Side-chain edits to an antibody Fv modelled against a SKI/SNO/DAC domain protein

The starting design was an antibody Fv that sat across a helix and the adjoining loop of its target, a SKI/SNO/DAC domain-containing protein from Bilateria. All structures and changes in binding described here were computed, and none was measured. Residues are numbered sequentially along each chain, not by an antibody scheme.

Target sequence: MASPAALMPSAPLVQPPPIQTSNSPPPNTPQNNEVKMVEVRGAKLASFTVKDNELICLPQAFDLFLKHLVGGLHTVYTKLKRLQITPVVCNVEQVRILRGLGAIQPGVNRCKLISRRDFETLYNDCTNAR

Starting design: VH: QVQLQESGPGLVKPSQTLSLTCSFSGFSLSTSGEGVGWIRQPSGKGLEWLAHILWDDDKLYNPSLKSRLTISKDTSKNQVSLKITSVTAADTAVYFCAHSRNPTQIFNYWGQGTLVTVSS VL: DIQMTQSTSSLSASVGDRVTITCRASQSIYGLLNWYQQKPGKAVKLLIYYTSILQSGVPSRFSGSGSGTDYTLTISSLQQEDFATYFCQQRLDEPYTFGQGTKLEIK

Computed backbone of the complex, before any changes:
Amino acid sequence: MASPAALMPSAPLVQPPPIQTSNSPPPNTPQNNEVKMVEVRGAKLASFTVKDNELICLPQAFDLFLKHLVGGLHTVYTKLKRLQITPVVCNVEQVRILRGLGAIQPGVNRCKLISRRDFETLYNDCTNAR
Amino acid sequence: QVQLQESGPGLVKPSQTLSLTCSFSGFSLSTSGEGVGWIRQPSGKGLEWLAHILWDDDKLYNPSLKSRLTISKDTSKNQVSLKITSVTAADTAVYFCAHSRNPTQIFNYWGQGTLVTVSS
Amino acid sequence: DIQMTQSTSSLSASVGDRVTITCRASQSIYGLLNWYQQKPGKAVKLLIYYTSILQSGVPSRFSGSGSGTDYTLTISSLQQEDFATYFCQQRLDEPYTFGQGTKLEIK
């Protein structure tokens, strides 16, 4: 169907992919909110451990490793959907912690996490599509 | 190598606007991740964070003072300015500017400070 | 606002002493805590960020530890140049508040 008139006259407008609503944020517990810095591909990234899974900050990983390989976050979400990877939505406290670490910008109120294994899958897909 | 220096009026009368300038070298606010913050210290007291400006012109203010504060930058001159309106004796303090680099809430290098006295 | 409390405002010590300065946050700050050193007439110096990471150029006799609400700065063998005022700062949320400071004086 046609887009609203405010969106029609430009080059194809890239929409962010739909956020999956079936994945609830982790409970706000001290264990889930324990942040660690982990080394990924030569850089230190913020991570949380949720249900024994190491989850890294996806925006941070994008800035460090992906943005020179792809055009933007819309491409990342499209690839994640195709790869059948569901990122974990941060709880509110995890967002505050990531902002304080500088892993996300001060005005950001939502953030997604990804396992190290899923990130490597995404990274390999980004390099192969180049 | 990073150096910052504050300059200000020294003496300001109550109800006037206090204007401060931070001149710096060894980094540029055109560079992603760089920032400059302002912190003050009343005599014999602790430090109070006032405001912060980032390379992308994003601005952060202490909420308790936000209505009186304006921070701005002149990237070509390597300067940051802070204005505080409607000053009172409670604004008497040494004012510092400080450099930050991502994460922007870590003040890596500070100026030596400039004393501002609010007196009638 | 997150309040940062340094329960000791002044501490006397001698060169060679092991010194511990404490800082307590009004809520958990997840290790988002810096330590600064201030001497009269000199620029404030960052010592430690993220609880325990030493800033470049800071002597190894300085260390930091803590979690949750309770944090410490330790000087393992006090030197003459370490007599100063020490401030903690939280960086979890605005305003980025400081402790009121602990002045370390010559005994």

The light chain covered the helix. Light Tyr30, Leu32 and Leu92 surrounded target Ile97, light Leu32 and Tyr50 met target Leu101, and light Asp93 formed a salt bridge with target Arg96. On the heavy side, Pro103 reached target Leu101, while Leu54 and Leu60 rested on target Pro106 in the loop. Each variant was built from the best design so far, called the working design, and compared with it.

The first variant was heavy Leu60→Val + light Tyr50→Phe, replacing residues that lay against target Pro106 and Leu101, respectively. In short, the prediction was worse binding, and the edits were dropped. No reliable pose emerged. Valine's shorter reach or the missing tyrosine hydroxyl may have loosened the fit, although both edits were conservative.

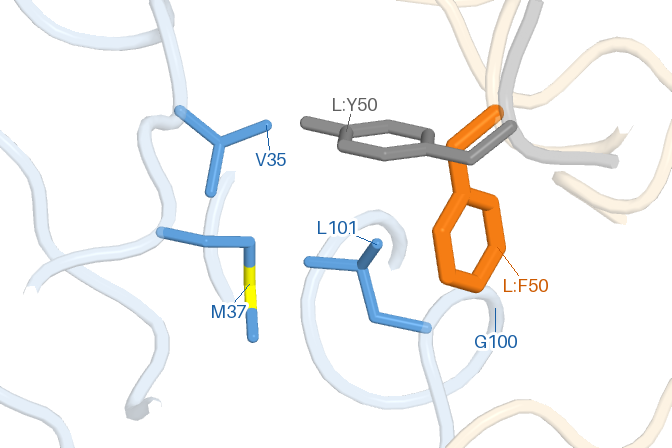
Light Tyr50→Phe is shown near target Val35, Met37, Gly100 and Leu101, with the old side chain gray, the new one orange and target residues blue. These views use one predicted model apiece and draw its polar contacts as dashes; the text goes by what most predictions agree on, which may be fewer bonds.

Light Tyr30→Glu + light Leu92→Tyr came next. The tyrosine had touched target Asn33, Glu93 and Ile97 and hydrogen-bonded to Glu93, while the leucine had lain against target Arg96 and Ile97. The computed bottom line was much poorer binding, and the pair was discarded. The variant could not be placed with confidence. Repulsion from target Glu93 was one plausible cause, and crowding by the new ring was another.

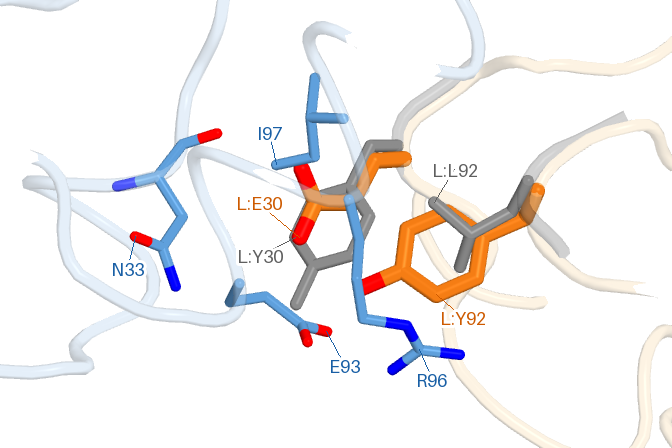
Light Tyr30→Glu + light Leu92→Tyr is overlaid on the working design's pose, beside target Asn33, Glu93, Arg96 and Ile97.

Heavy Gln105→Asp + light Leu92→Gln altered the same leucine and a glutamine that only grazed target Arg99 and Gly100. This binder was predicted to engage the target far less tightly than the working design, which was retained. Its pose was uncertain, but a polar amide would probably cover target Ile97 less well than leucine, and the aspartate may have been costly to bury.

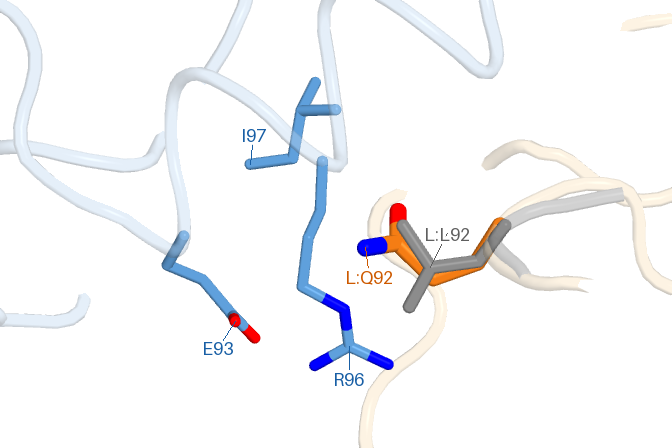
Light Leu92→Gln is superimposed on the working design's pose, with target Glu93, Arg96 and Ile97.

Light Leu32→Lys + light Asp93→Phe replaced a leucine touching target Ile97, Gly100 and Leu101 and the aspartate paired with target Arg96. Introduced together, the edits were a large setback for predicted binding and were not kept. No dependable contacts could be assigned. The variant brought charge to a nonpolar patch and removed it from a salt bridge, and either could have accounted for the loss.

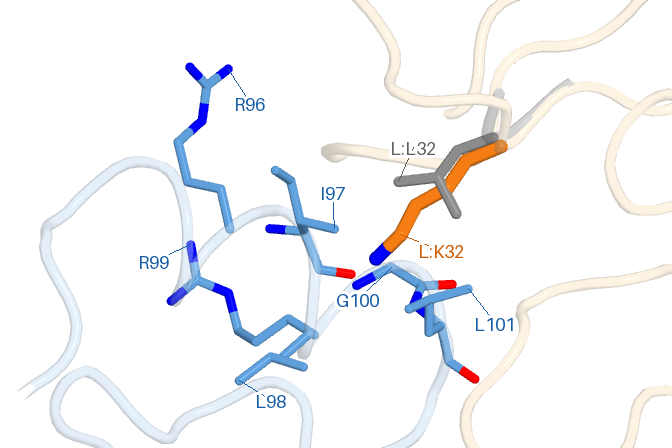
Light Leu32→Lys is laid onto the working design's pose, alongside target Arg96 through Leu101.

In light Tyr30→Met + light Arg91→Ser, the tyrosine beside target Glu93 changed along with an arginine that hydrogen-bonded to the backbone of target Gly100. Against the target, this variant was computed to perform far worse than the working design and was set aside. Its placement was unresolved. Methionine lacks tyrosine's ring and hydroxyl, and the small serine may have left a gap.

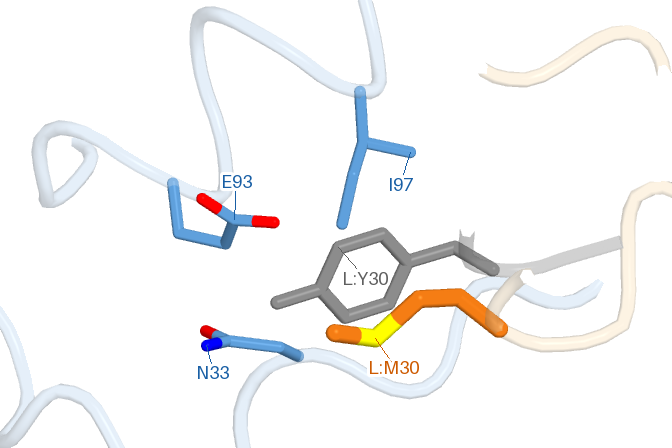
Light Tyr30→Met is shown with target Asn33, Glu93 and Ile97.

Light Tyr30→Arg + light Leu92→Ile again changed residues flanking target Ile97. Modelling indicated a greatly weakened interface, so the working design stood. There was no trustworthy pose to inspect. Arginine could in principle pair with target Glu93, but any such benefit was apparently outweighed by the loss of the ring, the different branching of isoleucine, or both.

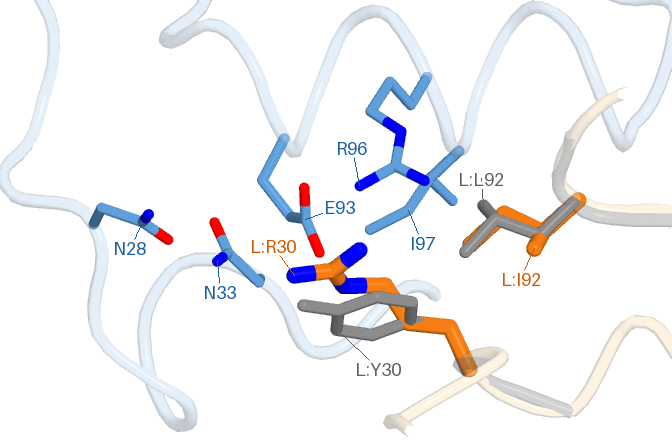
Light Tyr30→Arg + light Leu92→Ile is overlaid on the working design's pose, near target Asn28, Asn33, Glu93, Arg96 and Ile97.

Heavy Leu60→Glu + light Gln27→Trp exchanged a leucine on target Pro106 and a glutamine in marginal contact with target Arg96. Put briefly, much worse binding was expected, and neither edit was adopted. The binding geometry remained unclear. A carboxylate would be a poor partner for the nonpolar proline ring, and the bulky tryptophan may also have interfered.

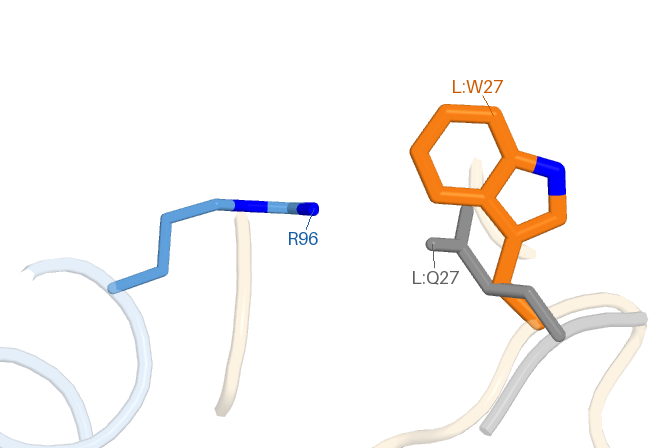
Light Gln27→Trp is superimposed on the working design's pose, next to target Arg96.

Heavy Gln105→Ile was a single edit to the glutamine that skimmed target Arg99 and Gly100. The net result was improved predicted binding, and this variant became the working design. The isoleucine settled against target Pro106, joining heavy Leu54 and Leu60. Elsewhere, light Asp93 gained a salt bridge to target Arg99, and light Leu32 lost contact with target Ile97. Fuller nonpolar coverage of the proline probably helped, perhaps together with the added charge pairing.

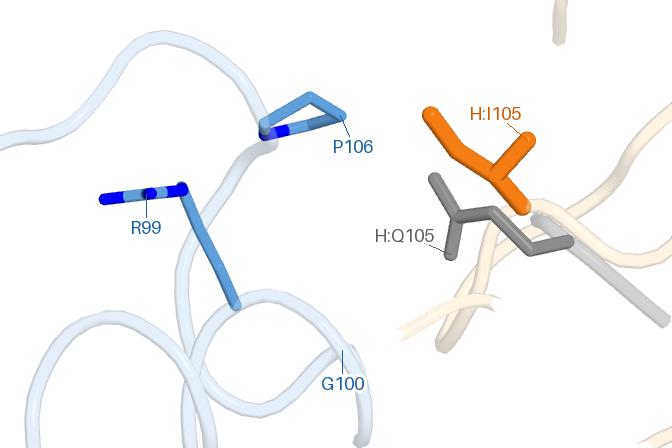
Heavy Gln105→Ile is shown with target Arg99, Gly100 and Pro106.

On that background, light Tyr30→Asn + light Leu32→Ile changed the tyrosine over target Asn33, Glu93 and Ile97 and the leucine over target Gly100 and Leu101. The resulting binder was modelled as holding the target far less tightly and was not pursued. It yielded no convincing pose. Asparagine can hydrogen-bond but probably lacked tyrosine's reach and surface, and the reshaped neighbour may have added to the cost.

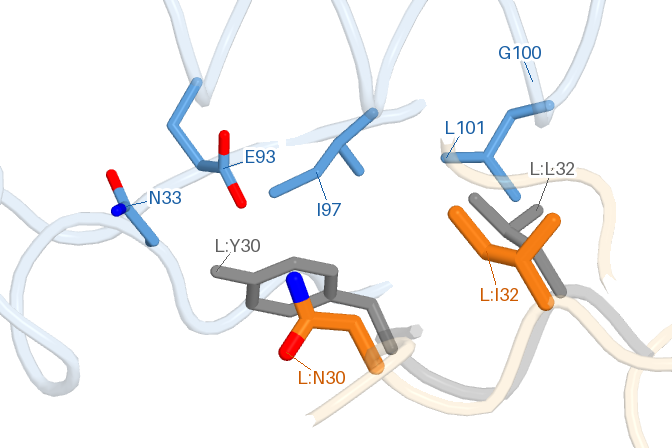
Light Tyr30→Asn + light Leu32→Ile is laid onto the working design's pose, with target Asn33, Glu93, Ile97, Gly100 and Leu101.

Light Asp93→Gln replaced the aspartate that now formed salt bridges with target Arg96 and Arg99. On its own, this edit was a major setback for computed binding, and the aspartate stayed. Although the new contacts could not be established, the loss belonged to this position alone. It suggested that the arginines needed a negative partner, for which a longer, neutral amide was no substitute.

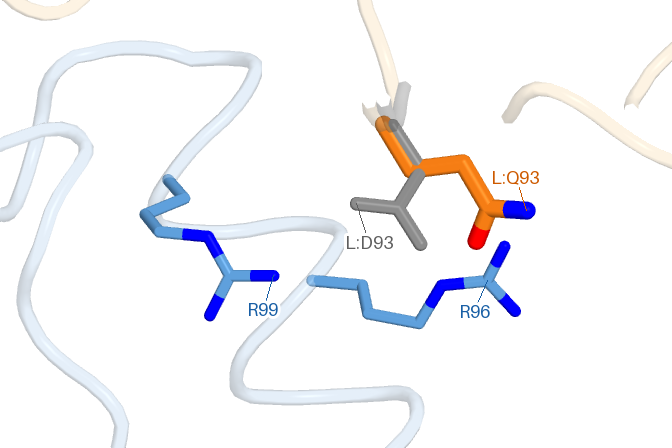
Light Asp93→Gln is overlaid on the working design's pose, beside target Arg96 and Arg99.

Heavy Pro103→Lys + light Arg91→Tyr changed a proline that by then rested on target Gly102 and the arginine bonded to the backbone of target Gly100. This variant was predicted to perform far better than the working design and replaced it. The lysine formed a salt bridge with target Asp63 and lay along target Gly102 and Gln105, while the tyrosine covered target Gly100. Hydrogen bonds also appeared from heavy Asp56 to target Gln105 and from light Gln27 to target Arg96. The new charge pair and a flat ring over glycine both plausibly contributed, but their shares could not be separated. The arginine's backbone bond was evidently dispensable in this combination.

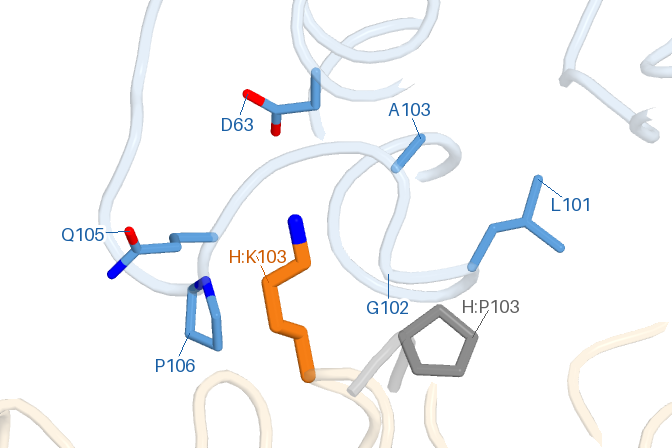
Heavy Pro103→Lys is shown among target residues including Asp63, Gly102 and Gln105.

Heavy Leu54→Met + light Leu32→Val replaced a leucine on target Pro106 and another on target Gly100 and Leu101. According to the model, the pair weakened the interface, and it was left behind. Valine kept the same partners, but methionine made no persistent contact. Light Tyr50 picked up target Met37, while light Asp93 lost its salt bridge to target Arg99. That loss and the reduced coverage of the proline were both reasonable explanations.

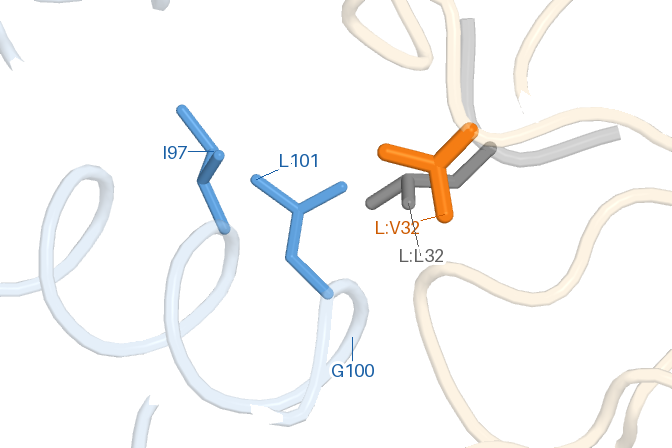
Light Leu32→Val is shown with target Ile97, Gly100 and Leu101.

Light Tyr30→Lys + light Tyr50→His exchanged the tyrosine on target Asn33, Glu93 and Ile97 and the one on target Leu101. The prediction, in short, was far worse binding, and both tyrosines were retained. Lysine formed a salt bridge with target Glu93 and still touched Ile97 but no longer Asn33, while histidine scarcely reached target Leu101. The added charge pair apparently did not repay the lost aromatic packing.

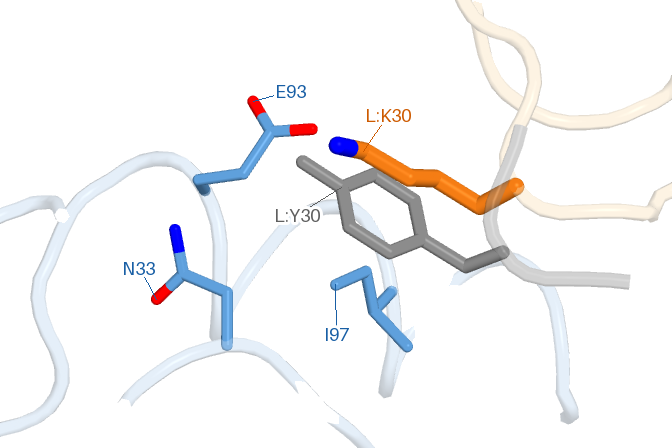
Light Tyr30→Lys is shown beside target Asn33, Glu93 and Ile97.

Heavy Gly35→Ser + heavy Phe107→Leu involved residues with no sustained target contact. On balance, computed binding improved, and both edits were carried forward. Neither new side chain engaged the target consistently. Heavy Leu54 gained contact with target Gln105 as heavy Lys103 lost it, and light Gln27 lost its hydrogen bond to target Arg96. These contacts did not explain the gain, though an indirect effect on loop shape was possible.

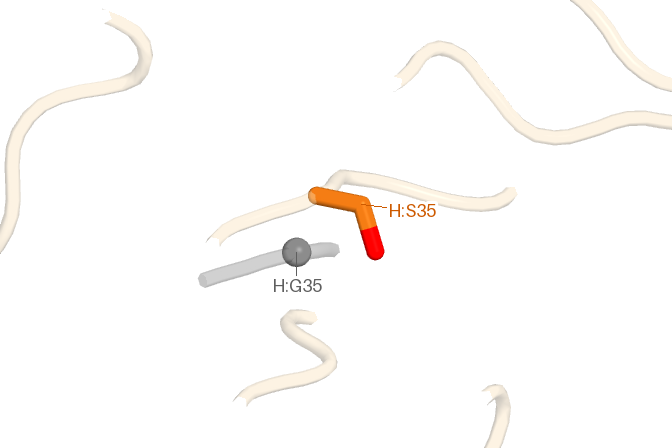
Heavy Gly35→Ser is shown with no target residue near enough to be drawn.

The best design overall thus carried heavy Gly35→Ser + heavy Pro103→Lys + heavy Gln105→Ile + heavy Phe107→Leu + light Arg91→Tyr. It was predicted to bind far better than the starting design, and its interface was modelled with confidence.

Final design: VH: QVQLQESGPGLVKPSQTLSLTCSFSGFSLSTSGESVGWIRQPSGKGLEWLAHILWDDDKLYNPSLKSRLTISKDTSKNQVSLKITSVTAADTAVYFCAHSRNKTIILNYWGQGTLVTVSS VL: DIQMTQSTSSLSASVGDRVTITCRASQSIYGLLNWYQQKPGKAVKLLIYYTSILQSGVPSRFSGSGSGTDYTLTISSLQQEDFATYFCQQYLDEPYTFGQGTKLEIK

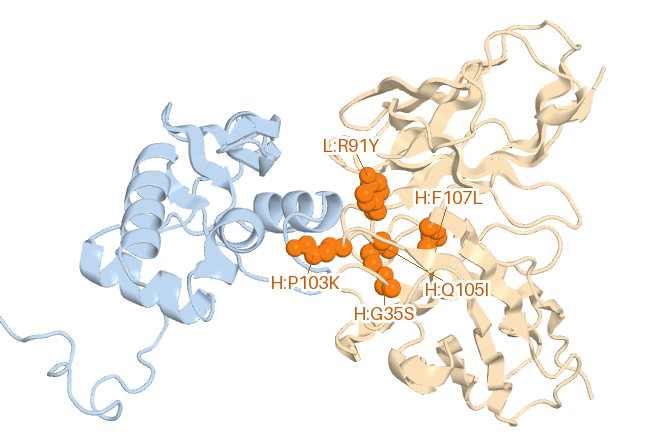
The whole final complex is shown with the target pale blue, the binder pale orange and side chains that differ from the start as orange spheres.

Along the target helix, the predictions favored an acidic residue at light 93, facing target Arg96 and Arg99, and close nonpolar coverage of target Ile97, Gly100 and Leu101. Tyrosines at light 30, 50 and 91 and leucines at light 32 and 92 supplied that coverage, with light Tyr30 also hydrogen-bonding to target Glu93. At the target loop, they favored aliphatic side chains around Pro106, namely heavy Leu54, Leu60 and Ile105, with heavy Trp55 and Asp56 meeting target Gln105. A long, positive side chain at heavy 103, reaching target Asp63, was favored in combination with light Tyr91.

The clearest thing to avoid was removing the charge at light 93. The predictions also disfavored variants that put charged or polar groups in place of the interface leucines, or merely reshaped them, and every variant that replaced light Tyr30 or Tyr50. Those findings came from paired edits, so they were less certain for any one position than the preferences for light Asp93 and heavy Ile105.